# Mutations in an antibody Fv directed at UPF0434 protein EPN29_01445

The site on the bacterial UPF0434 protein EPN29_01445 poses a problem of mixed chemistry. Its loops, short strand and helical segment place lysines beside cysteines, polar groups and small hydrophobic patches. A binder must repay the cost of displacing water from the polar atoms while fitting the nonpolar surface between them.

Target sequence: MKVGPVLLVEDYDAEVISEELLEVLACPKCHTKVEFKEPDRLRCPQCKVVYPIVDGIPVMLIEAAKPE

Starting Fv: VH: EVQLVESGGGLVQPGGSLRLSCAASGYTFTDYLMHWVRQAPGKGLEWVGYNNALNGYTNYNEKFKGRFTISSDKSKNTAYLQMNSLRAEDTAVYYCSRNSGPYGFDYWGQGTLVTVSS VL: DIQMTQSPSSLSASVGDRVTITCRASQAISSSLAWYQQKPGKAPKLLIYSASSLQTGVPSRFSGSGSGTDFTLTISSLQPEDFATYYCQEDYSTEYTFGQGTKVEIK

In silico complex, binder last:
């Protein structure tokens, strides 16, 4: 099953990650729930890496992980 | 200081079962994945699987699915490897080792020997 | 499945030699590769993670390089204590596959 980018309505919010989305996002490597890290990243506390949010879209791909 | 100590190895008959334990200390147990890696006598390292103690998620080398179960008890800082339907080919030293993301397996136990023989 | 193939399987070298061990992945794994040293009767010891990052406490004569499918561990000046078997290991996806090992013997 693919987890694709989430399209957000720009008219409503410059903040692009809703609490509802955060509840279902998981680290693609270890499945730990990710944490929002301001301004534009999602952090896996288990792997100690961050994933980018680009134009409001979480990039939840293993190859996109960066050391925190 | 970080320490990992395996226990539970020994002699077991083919078809038998054995549970290995990996007692961890010196760090926050749920911050790291716990892996099991085995090494048959004179052979290389073989990854068995891991447990994520934070949420219970596990992943296995496909070779061992159905026979081996990895788990943990975070209240005891201990990971487990339950091995069922053991075969002679499962004879090996079994290591536990911790891992966080891309940072490698930085601490290992000294291993526990499992011998499967009549 | 990602498969990791090391070469050579074994080598002999003299103290002071530059030693190079290679590891090839069956598919691209970015820089998601670690190197381990194992001496007889001991657990493996992490040398290099993320292809080129030196683990704390590892002598600077060890270095790693590569990305994609081809990776190299280099020992710039072999020491007597470097007699060991060396393993590469990928951690790219949800697998953690080891290479078959390279035994380094000192003449």
């Amino acid at each position: 099953m693919k987890v694709g980018p989430v399209l957000l309505v720009e008219d409503y919010d410059a903040e692009v990650i809703s609490e509802e989305l955060l509840e279902v996002l998981a680290c693609p490597k270890c499945h730990t729930k990710v944490e929002f890290k301001e301004p534009d990243r999602l952090r896996c506390p288990q792997c100690k890496v961050v994933y980018p949010i680009v134009d409001g879209i979480p990039v939840m791909l293993i190859e996109a992980a960066k050391p925190e | 200081e970080v320490q990992l100590v395996e226990s539970g190895g020994g002699l077991v008959q083919p078809g038998g079962s054995l549970r290995l334990s990996c007692a961890a200390s010196g760090y926050t147990f749920t911050d790291y994945l716990m892996h099991w890696v085995r090494q048959a006598p004179g052979k290389g390292l073989e990854w068995v699987g891991y447990n994520n103690a934070l949420n219970g998620y596990t992943n296995y080398n496909e070779k061992f699915k159905g026979r081996f179960t990895i788990s943990s008890d975070k209240s005891k800082n201990t990971a487990y490897l339950q091995m069922n339907s053991l075969r002679a080919e499962d004879t090996a030293v079994y290591y536990c080792s911790r891992n966080s993301g891309p940072y490698g397996f930085d601490y290992w136990g000294q291993g526990t020997l499992v011998t499967v023989s009549s | 499945d990602i498969q990791m193939t090391q070469s050579p399987s074994s080598l002999s070298a003299s103290v002071g030699d530059r030693v190079t061990i290679t590891c090839r992945a069956s598919q691209a794994i970015s820089s998601s590769l670690a190197w381990y040293q194992q001496k007889p009767g001991k657990a493996p010891k992490l040398l290099i993670y993320s292809a080129s990052s030196l683990q704390t406490g590892v002598p600077s004569r060890f270095s790693g390089s590569g990305s994609g499918t081809d990776f190299t561990l280099t020992i710039s000046s072999l020491q007597p204590e470097d007699f060991a078997t060396y393993y590469c290991q990928e951690d790219y996806s949800t697998e953690y596959t080891f290479g078959q090992g390279t035994k380094v013997e000192i003449k």

All structures are modelled, and each effect on binding is judged by a computed interface score, without experimental measurement. Heavy- and light-chain residues carry the prefixes H: and L:, and target residues have none. Numbering runs sequentially along each chain and follows no antibody scheme. Each mutant is made from, and compared with, the best design so far, called the working design.

## H:p.Tyr32Arg + H:p.Tyr57Leu + H:p.Tyr103Trp

This mutant is inferior by the score and is dropped. In the starting design, the H:Tyr32 backbone hydrogen-bonds to Gln46, H:Tyr57 rests on His31, and H:Tyr103 lies against Lys48 and bonds to its backbone. Each heavy-chain CDR loses a tyrosine, but the mutant has no reliable pose to show which loss matters.

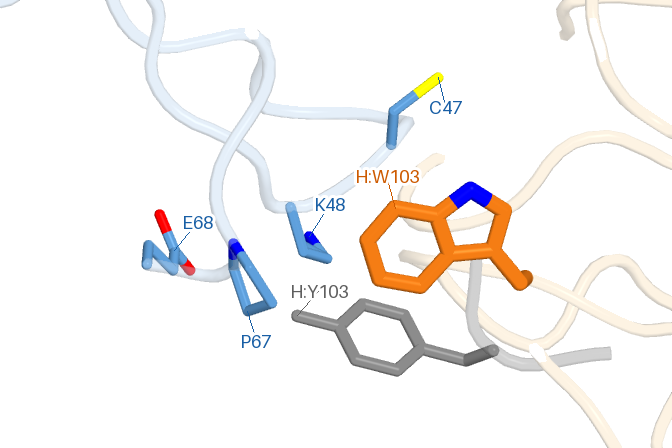
H:p.Tyr103Trp is shown with Cys47, Lys48, Pro67 and Glu68, with the old side chain gray, the new one orange and the target blue. Dashes in these pictures mark polar contacts in a single prediction; the discussion ignores those that don't recur across predictions.

## H:p.Tyr32Phe + H:p.Leu33Arg + H:p.Tyr103Phe

The combination is computed to be strongly unfavorable and is discarded. H:Leu33, in CDR-H1, covers Cys30 and Gln46, where a long, charged arginine may fit poorly. Both phenylalanines keep a ring but lose a hydroxyl. With the binding mode uncertain, blame cannot be assigned.

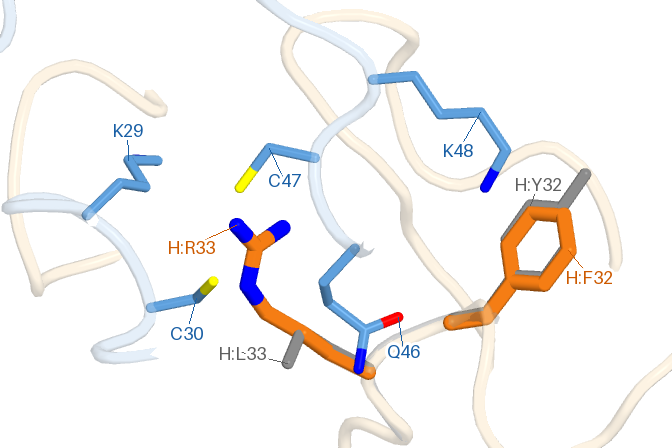
H:p.Leu33Arg + H:p.Tyr32Phe is laid onto the earlier pose near Lys29, Cys30, Gln46, Cys47 and Lys48.

## H:p.Leu54Pro + H:p.Ser100Asp + H:p.Tyr103Ile + L:p.Tyr96Arg

These mutations are expected to hurt and are not kept. H:Leu54 only grazes Thr32 and Gln46, whereas H:Ser100 and H:Tyr103 engage the Lys48 region. In CDR-L3, L:Tyr96 both packs against and hydrogen-bonds to Lys29, so arginine could bring like charges together. No dependable pose is available to test this inference.

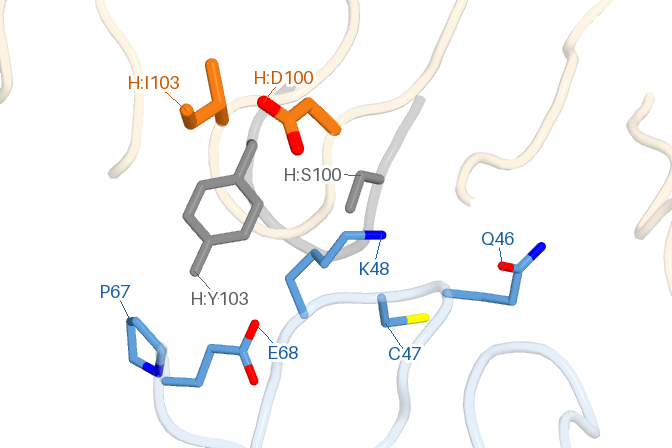
H:p.Ser100Asp + H:p.Tyr103Ile is shown with Gln46, Cys47, Lys48, Pro67 and Glu68.

## H:p.Asp31Arg + H:p.Leu33Ser + H:p.Leu54Arg

The score again rates the mutant inferior, and the starting design stands. H:Asp31 bonds to Lys48 through its backbone, and serine offers less surface than H:Leu33 for covering Cys30. Two added arginines could also be repelled by a lysine-bearing site, although the new contacts cannot be established.

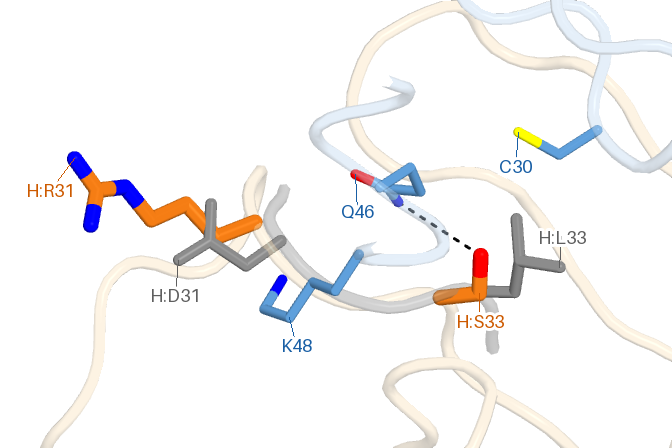
H:p.Asp31Arg + H:p.Leu33Ser is shown with Cys30, Gln46 and Lys48.

## H:p.Ser100Asp

Alone, this CDR-H3 mutation is computed to be favorable, and it enters the working design. Serine hydrogen-bonds to Lys48 and the Gln46 backbone, while aspartate merely brushes Lys48. Elsewhere, H:Tyr32 gains packing on Lys48, H:Leu54 on Gln46 and H:Tyr57 on Cys30. H:Leu33 leaves Gln46, and H:Tyr103 loses its bond to the Lys48 backbone. No salt bridge appears, so the benefit may come from the surrounding loops settling differently.

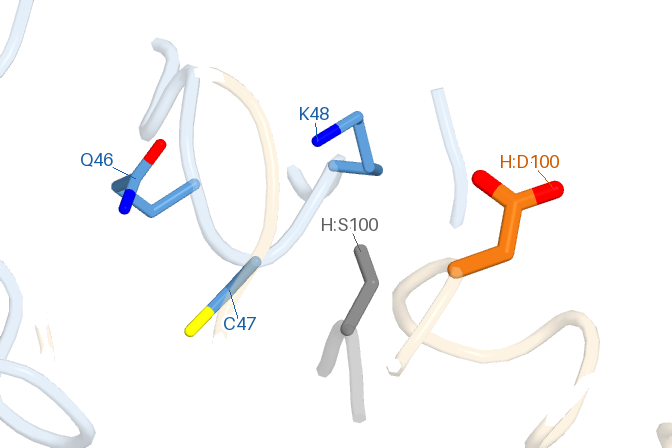
H:p.Ser100Asp is shown with Gln46, Cys47 and Lys48.

## L:p.Asp91Ile

The score is essentially unchanged, and aspartate stays. Both residues hydrogen-bond to Lys29 through the CDR-L3 backbone. Because an acid and a branched hydrocarbon serve about equally, the main chain appears to do the work here.

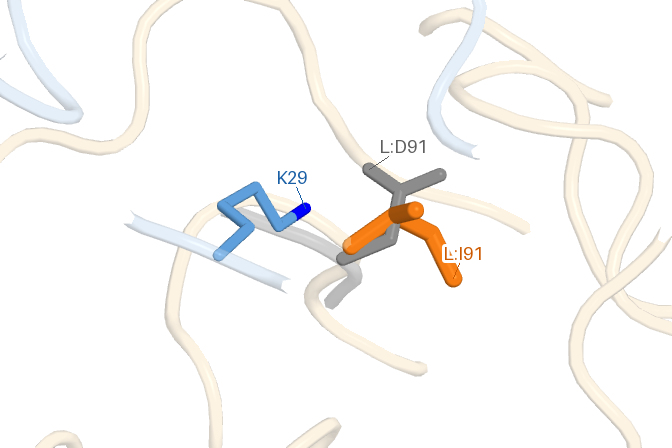
L:p.Asp91Ile is shown with Lys29.

## H:p.Asp31Phe + H:p.Pro102Leu + H:p.Tyr103Ser + L:p.Asp91Glu

This set is far inferior by the score and is rejected. In the working design, H:Pro102 sits against Lys48, Val49 and Pro67, and H:Tyr103 also meets Pro67. H:Asp31 and L:Asp91 contribute backbone bonds. Replacing proline could cost both a close fit and CDR-H3 rigidity, but the pose is unresolved and no single cause is isolated.

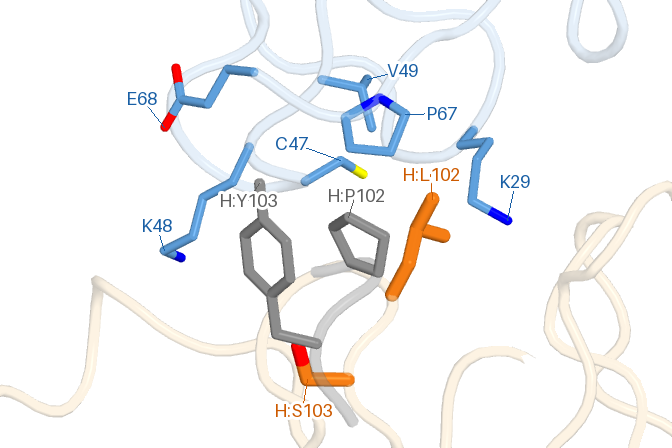
H:p.Pro102Leu + H:p.Tyr103Ser is shown with Lys29, Cys47, Lys48, Val49, Pro67 and Glu68.

## H:p.Thr30Trp + H:p.Leu54Gln + H:p.Gly101Trp

Together these are expected to hurt greatly, and none is retained. H:Thr30 makes a backbone bond to Gln46, H:Leu54 leans on the same residue, and H:Gly101 lightly touches Cys47 and Lys48. Tryptophan may crowd the space that glycine occupies, though the model cannot place this mutant with confidence.

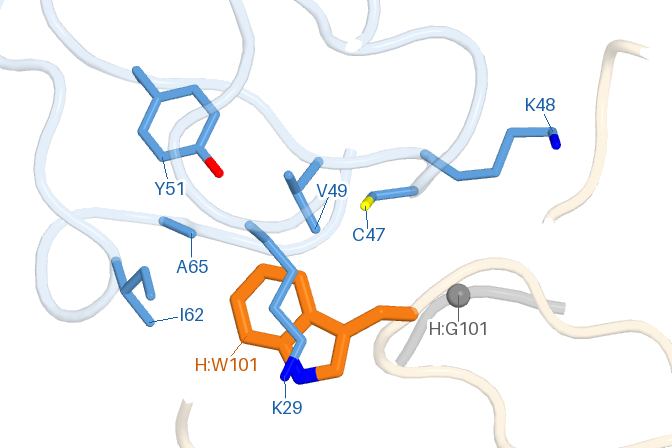
H:p.Gly101Trp is shown with Lys29, Cys47, Lys48, Val49, Tyr51, Ile62 and Ala65.

## H:p.Thr30Val + H:p.Asp31Ser + H:p.Tyr50His + H:p.Asn55Ala

The computed effect is strongly unfavorable, leaving the working design as it is. The CDR-H1 positions bind through backbone atoms, whereas H:Tyr50 and H:Asn55 reach from CDR-H2 to the target backbone around Lys29 to His31. Histidine is shorter than tyrosine, and an alanine side chain cannot hydrogen-bond. Losing those links is a plausible cause, unconfirmed for lack of a trustworthy pose.

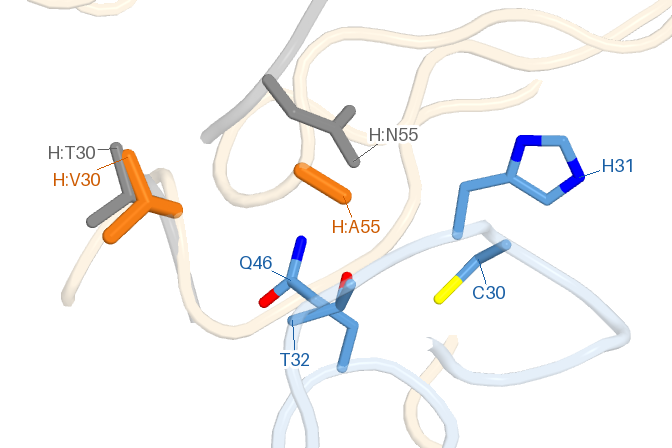
H:p.Asn55Ala + H:p.Thr30Val is laid onto the earlier pose near Cys30, His31, Thr32 and Gln46.

## L:p.Ser32Phe

This mutant is superior by the score and becomes the working design. The CDR-L1 serine has no persistent contact, but phenylalanine reaches Val49, Lys66 and Pro67. Valine, the proline ring and the lysine methylenes offer nonpolar surface, and covering it probably explains the gain. H:Tyr103 also acquires a bond to the Glu68 backbone, while the H:Tyr32 backbone loses its bond to Gln46.

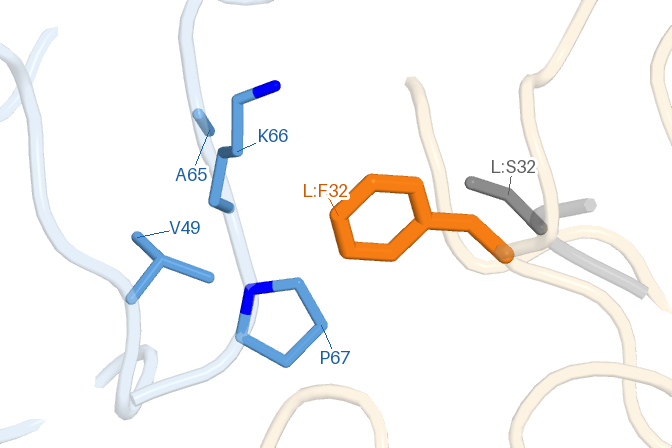
L:p.Ser32Phe is shown with Val49, Ala65, Lys66 and Pro67.

## H:p.Tyr32Trp + H:p.Tyr57Val + H:p.Tyr103Asp

The trio is computed to be highly unfavorable and is set aside. H:Trp32 packs against Lys48, which the tyrosine now hardly touches. However, H:Val57 keeps only His31 where tyrosine also covers Cys30, and H:Leu33 loses Cys30 too. H:Asp103 gives up the contacts with Pro67 and Glu68. Uncovering Cys30 may contribute, as may placing an acid near Glu68.

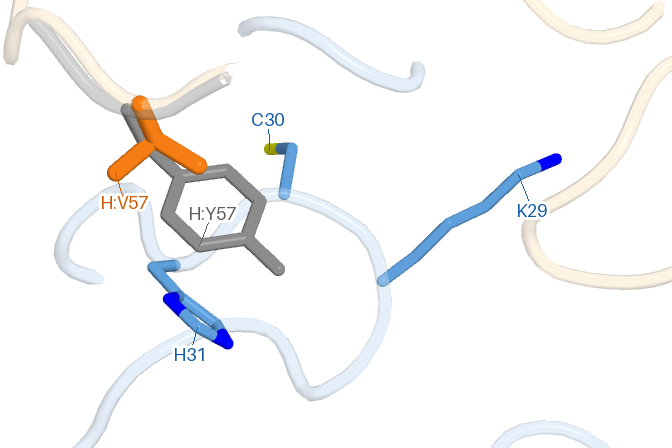
H:p.Tyr57Val is shown with Lys29, Cys30 and His31.

## H:p.Asn55Asp

This single mutation is expected to hurt, so asparagine remains. H:Asn55 bonds to the backbone of Cys30 and His31, whereas aspartate bonds only to His31, away from its backbone. An amide can donate hydrogen bonds to carbonyls and a carboxylate cannot, which likely matters here. H:Tyr103 also loses Pro67 and Glu68, and L:Phe32 loses Lys66. A new H:Asp100–Lys48 salt bridge, H:Tyr50 packing on Cys30 and the restored H:Tyr32–Gln46 bond do not compensate.

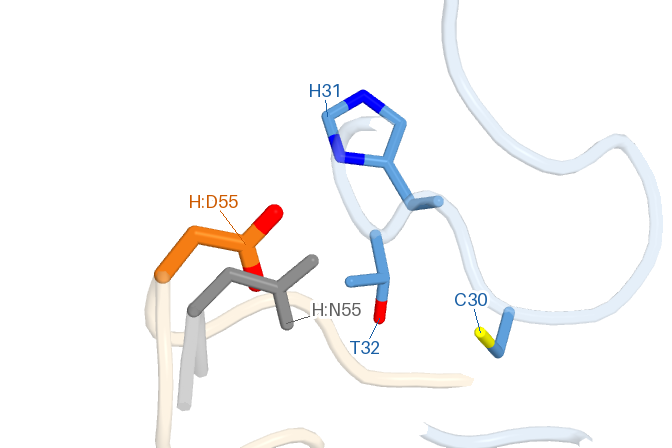
H:p.Asn55Asp is shown with Cys30, His31 and Thr32.

## H:p.Asn99Asp + H:p.Tyr103Ser + L:p.Asp91Asn + L:p.Thr94Ile

The score rates this combination superior, and all four mutations are carried forward. L:Thr94 only skims Pro28, Lys29 and Ile62, while isoleucine packs against Lys29, plausibly along its hydrocarbon stem. L:Asn91 preserves the backbone bond to that lysine, and position H:99 makes no steady contact before or after. H:Ser103 relinquishes Pro67 and Glu68, and L:Tyr92 loses Ile62. H:Tyr103 is thus dispensable in this background, but the gain cannot be credited to one mutation.

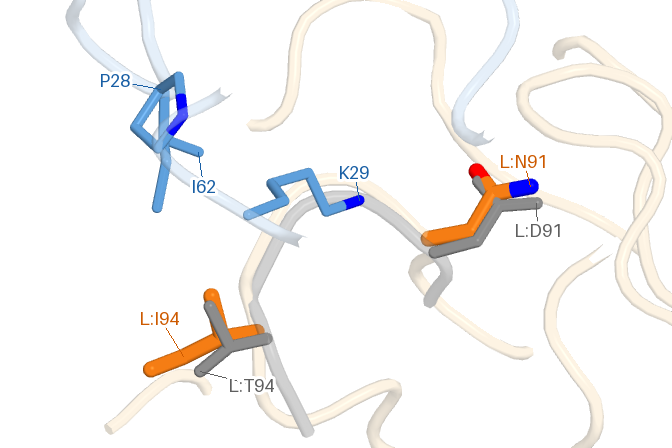
L:p.Thr94Ile + L:p.Asp91Asn is shown with Pro28, Lys29 and Ile62.

## H:p.Tyr57Asn + H:p.Asp100Glu + L:p.Ile94Phe

Markedly inferior by the score, this mutant is not pursued. It removes the H:Tyr57 ring from Cys30 and His31, lengthens the acid beside Lys48, and enlarges the residue resting on Lys29. Lost packing or crowding could be responsible, but no credible pose distinguishes them.

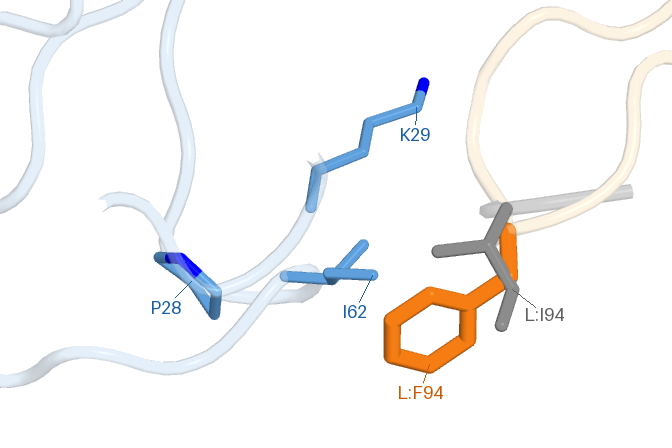
L:p.Ile94Phe is shown with Pro28, Lys29 and Ile62.

## H:p.Thr58Ser + H:p.Asp100Ala + L:p.Tyr92Leu

These mutations are expected to help and are adopted. L:Tyr92 packs on Glu63, whereas leucine meets both Ile62 and Glu63 and adds a backbone bond to Lys29. The smaller aliphatic side chain may seat CDR-L3 better against the helix, though its effect is not isolated. Position H:58 stays out of steady contact. H:Ala100 brushes Lys48 just as aspartate does, suggesting that the charge is unnecessary.

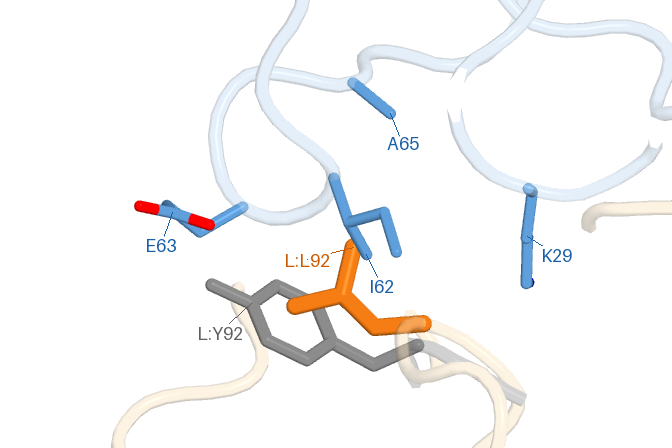
L:p.Tyr92Leu is shown with Lys29, Ile62, Glu63 and Ala65.

## The resulting design and what the site favors

The last working design is the best overall, far superior to the start by the score and with a confidently predicted interface. Its net changes are H:p.Thr58Ser + H:p.Asn99Asp + H:p.Ser100Ala + H:p.Tyr103Ser + L:p.Ser32Phe + L:p.Asp91Asn + L:p.Tyr92Leu + L:p.Thr94Ile.

Final Fv: VH: EVQLVESGGGLVQPGGSLRLSCAASGYTFTDYLMHWVRQAPGKGLEWVGYNNALNGYSNYNEKFKGRFTISSDKSKNTAYLQMNSLRAEDTAVYYCSRDAGPSGFDYWGQGTLVTVSS VL: DIQMTQSPSSLSASVGDRVTITCRASQAISSFLAWYQQKPGKAPKLLIYSASSLQTGVPSRFSGSGSGTDFTLTISSLQPEDFATYYCQENLSIEYTFGQGTKVEIK

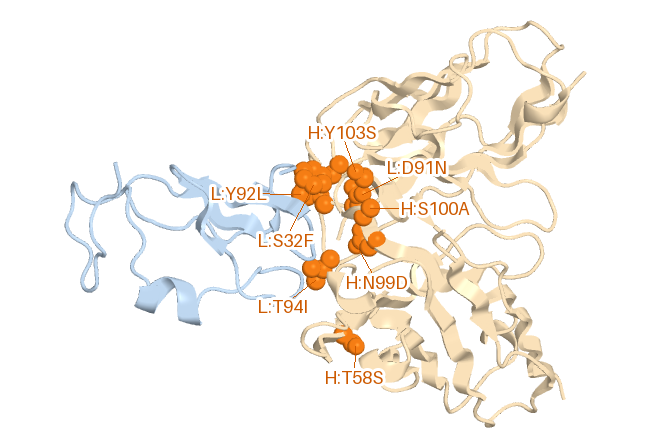
The whole final complex is shown with the target pale blue, the binder pale orange and the side chains that differ from the start as orange spheres.

The predictions favor neutral hydrogen-bonding groups along the Lys29–Thr32 loop: tyrosine at H:50 and asparagine at H:52 and H:55, with H:Asn52 also reaching Gln46. H:Leu33 and H:Tyr57 cover Cys30, while H:Leu54 meets Gln46. Lys29 is held by L:Tyr96, aliphatic L:Ile94 and the backbone at L:91 and L:92. Backbone bonds from H:30 and H:31 hold Gln46 and Lys48.

On the nonpolar surface, the predictions favor an aromatic ring at L:32 over Val49 and Ala65–Pro67, compact H:Pro102 beside it, and leucine at L:92 against Ile62 and Glu63. Positions L:91, H:100 and H:103 accept more than one kind of side chain.

The clearest thing to avoid is an acid at H:55, even though that mutant gains a salt bridge elsewhere. Added arginines, bulk at H:101, and replacement of H:Leu33, H:Tyr57 or H:Pro102 also appear disfavored, but only on the evidence of combined mutations.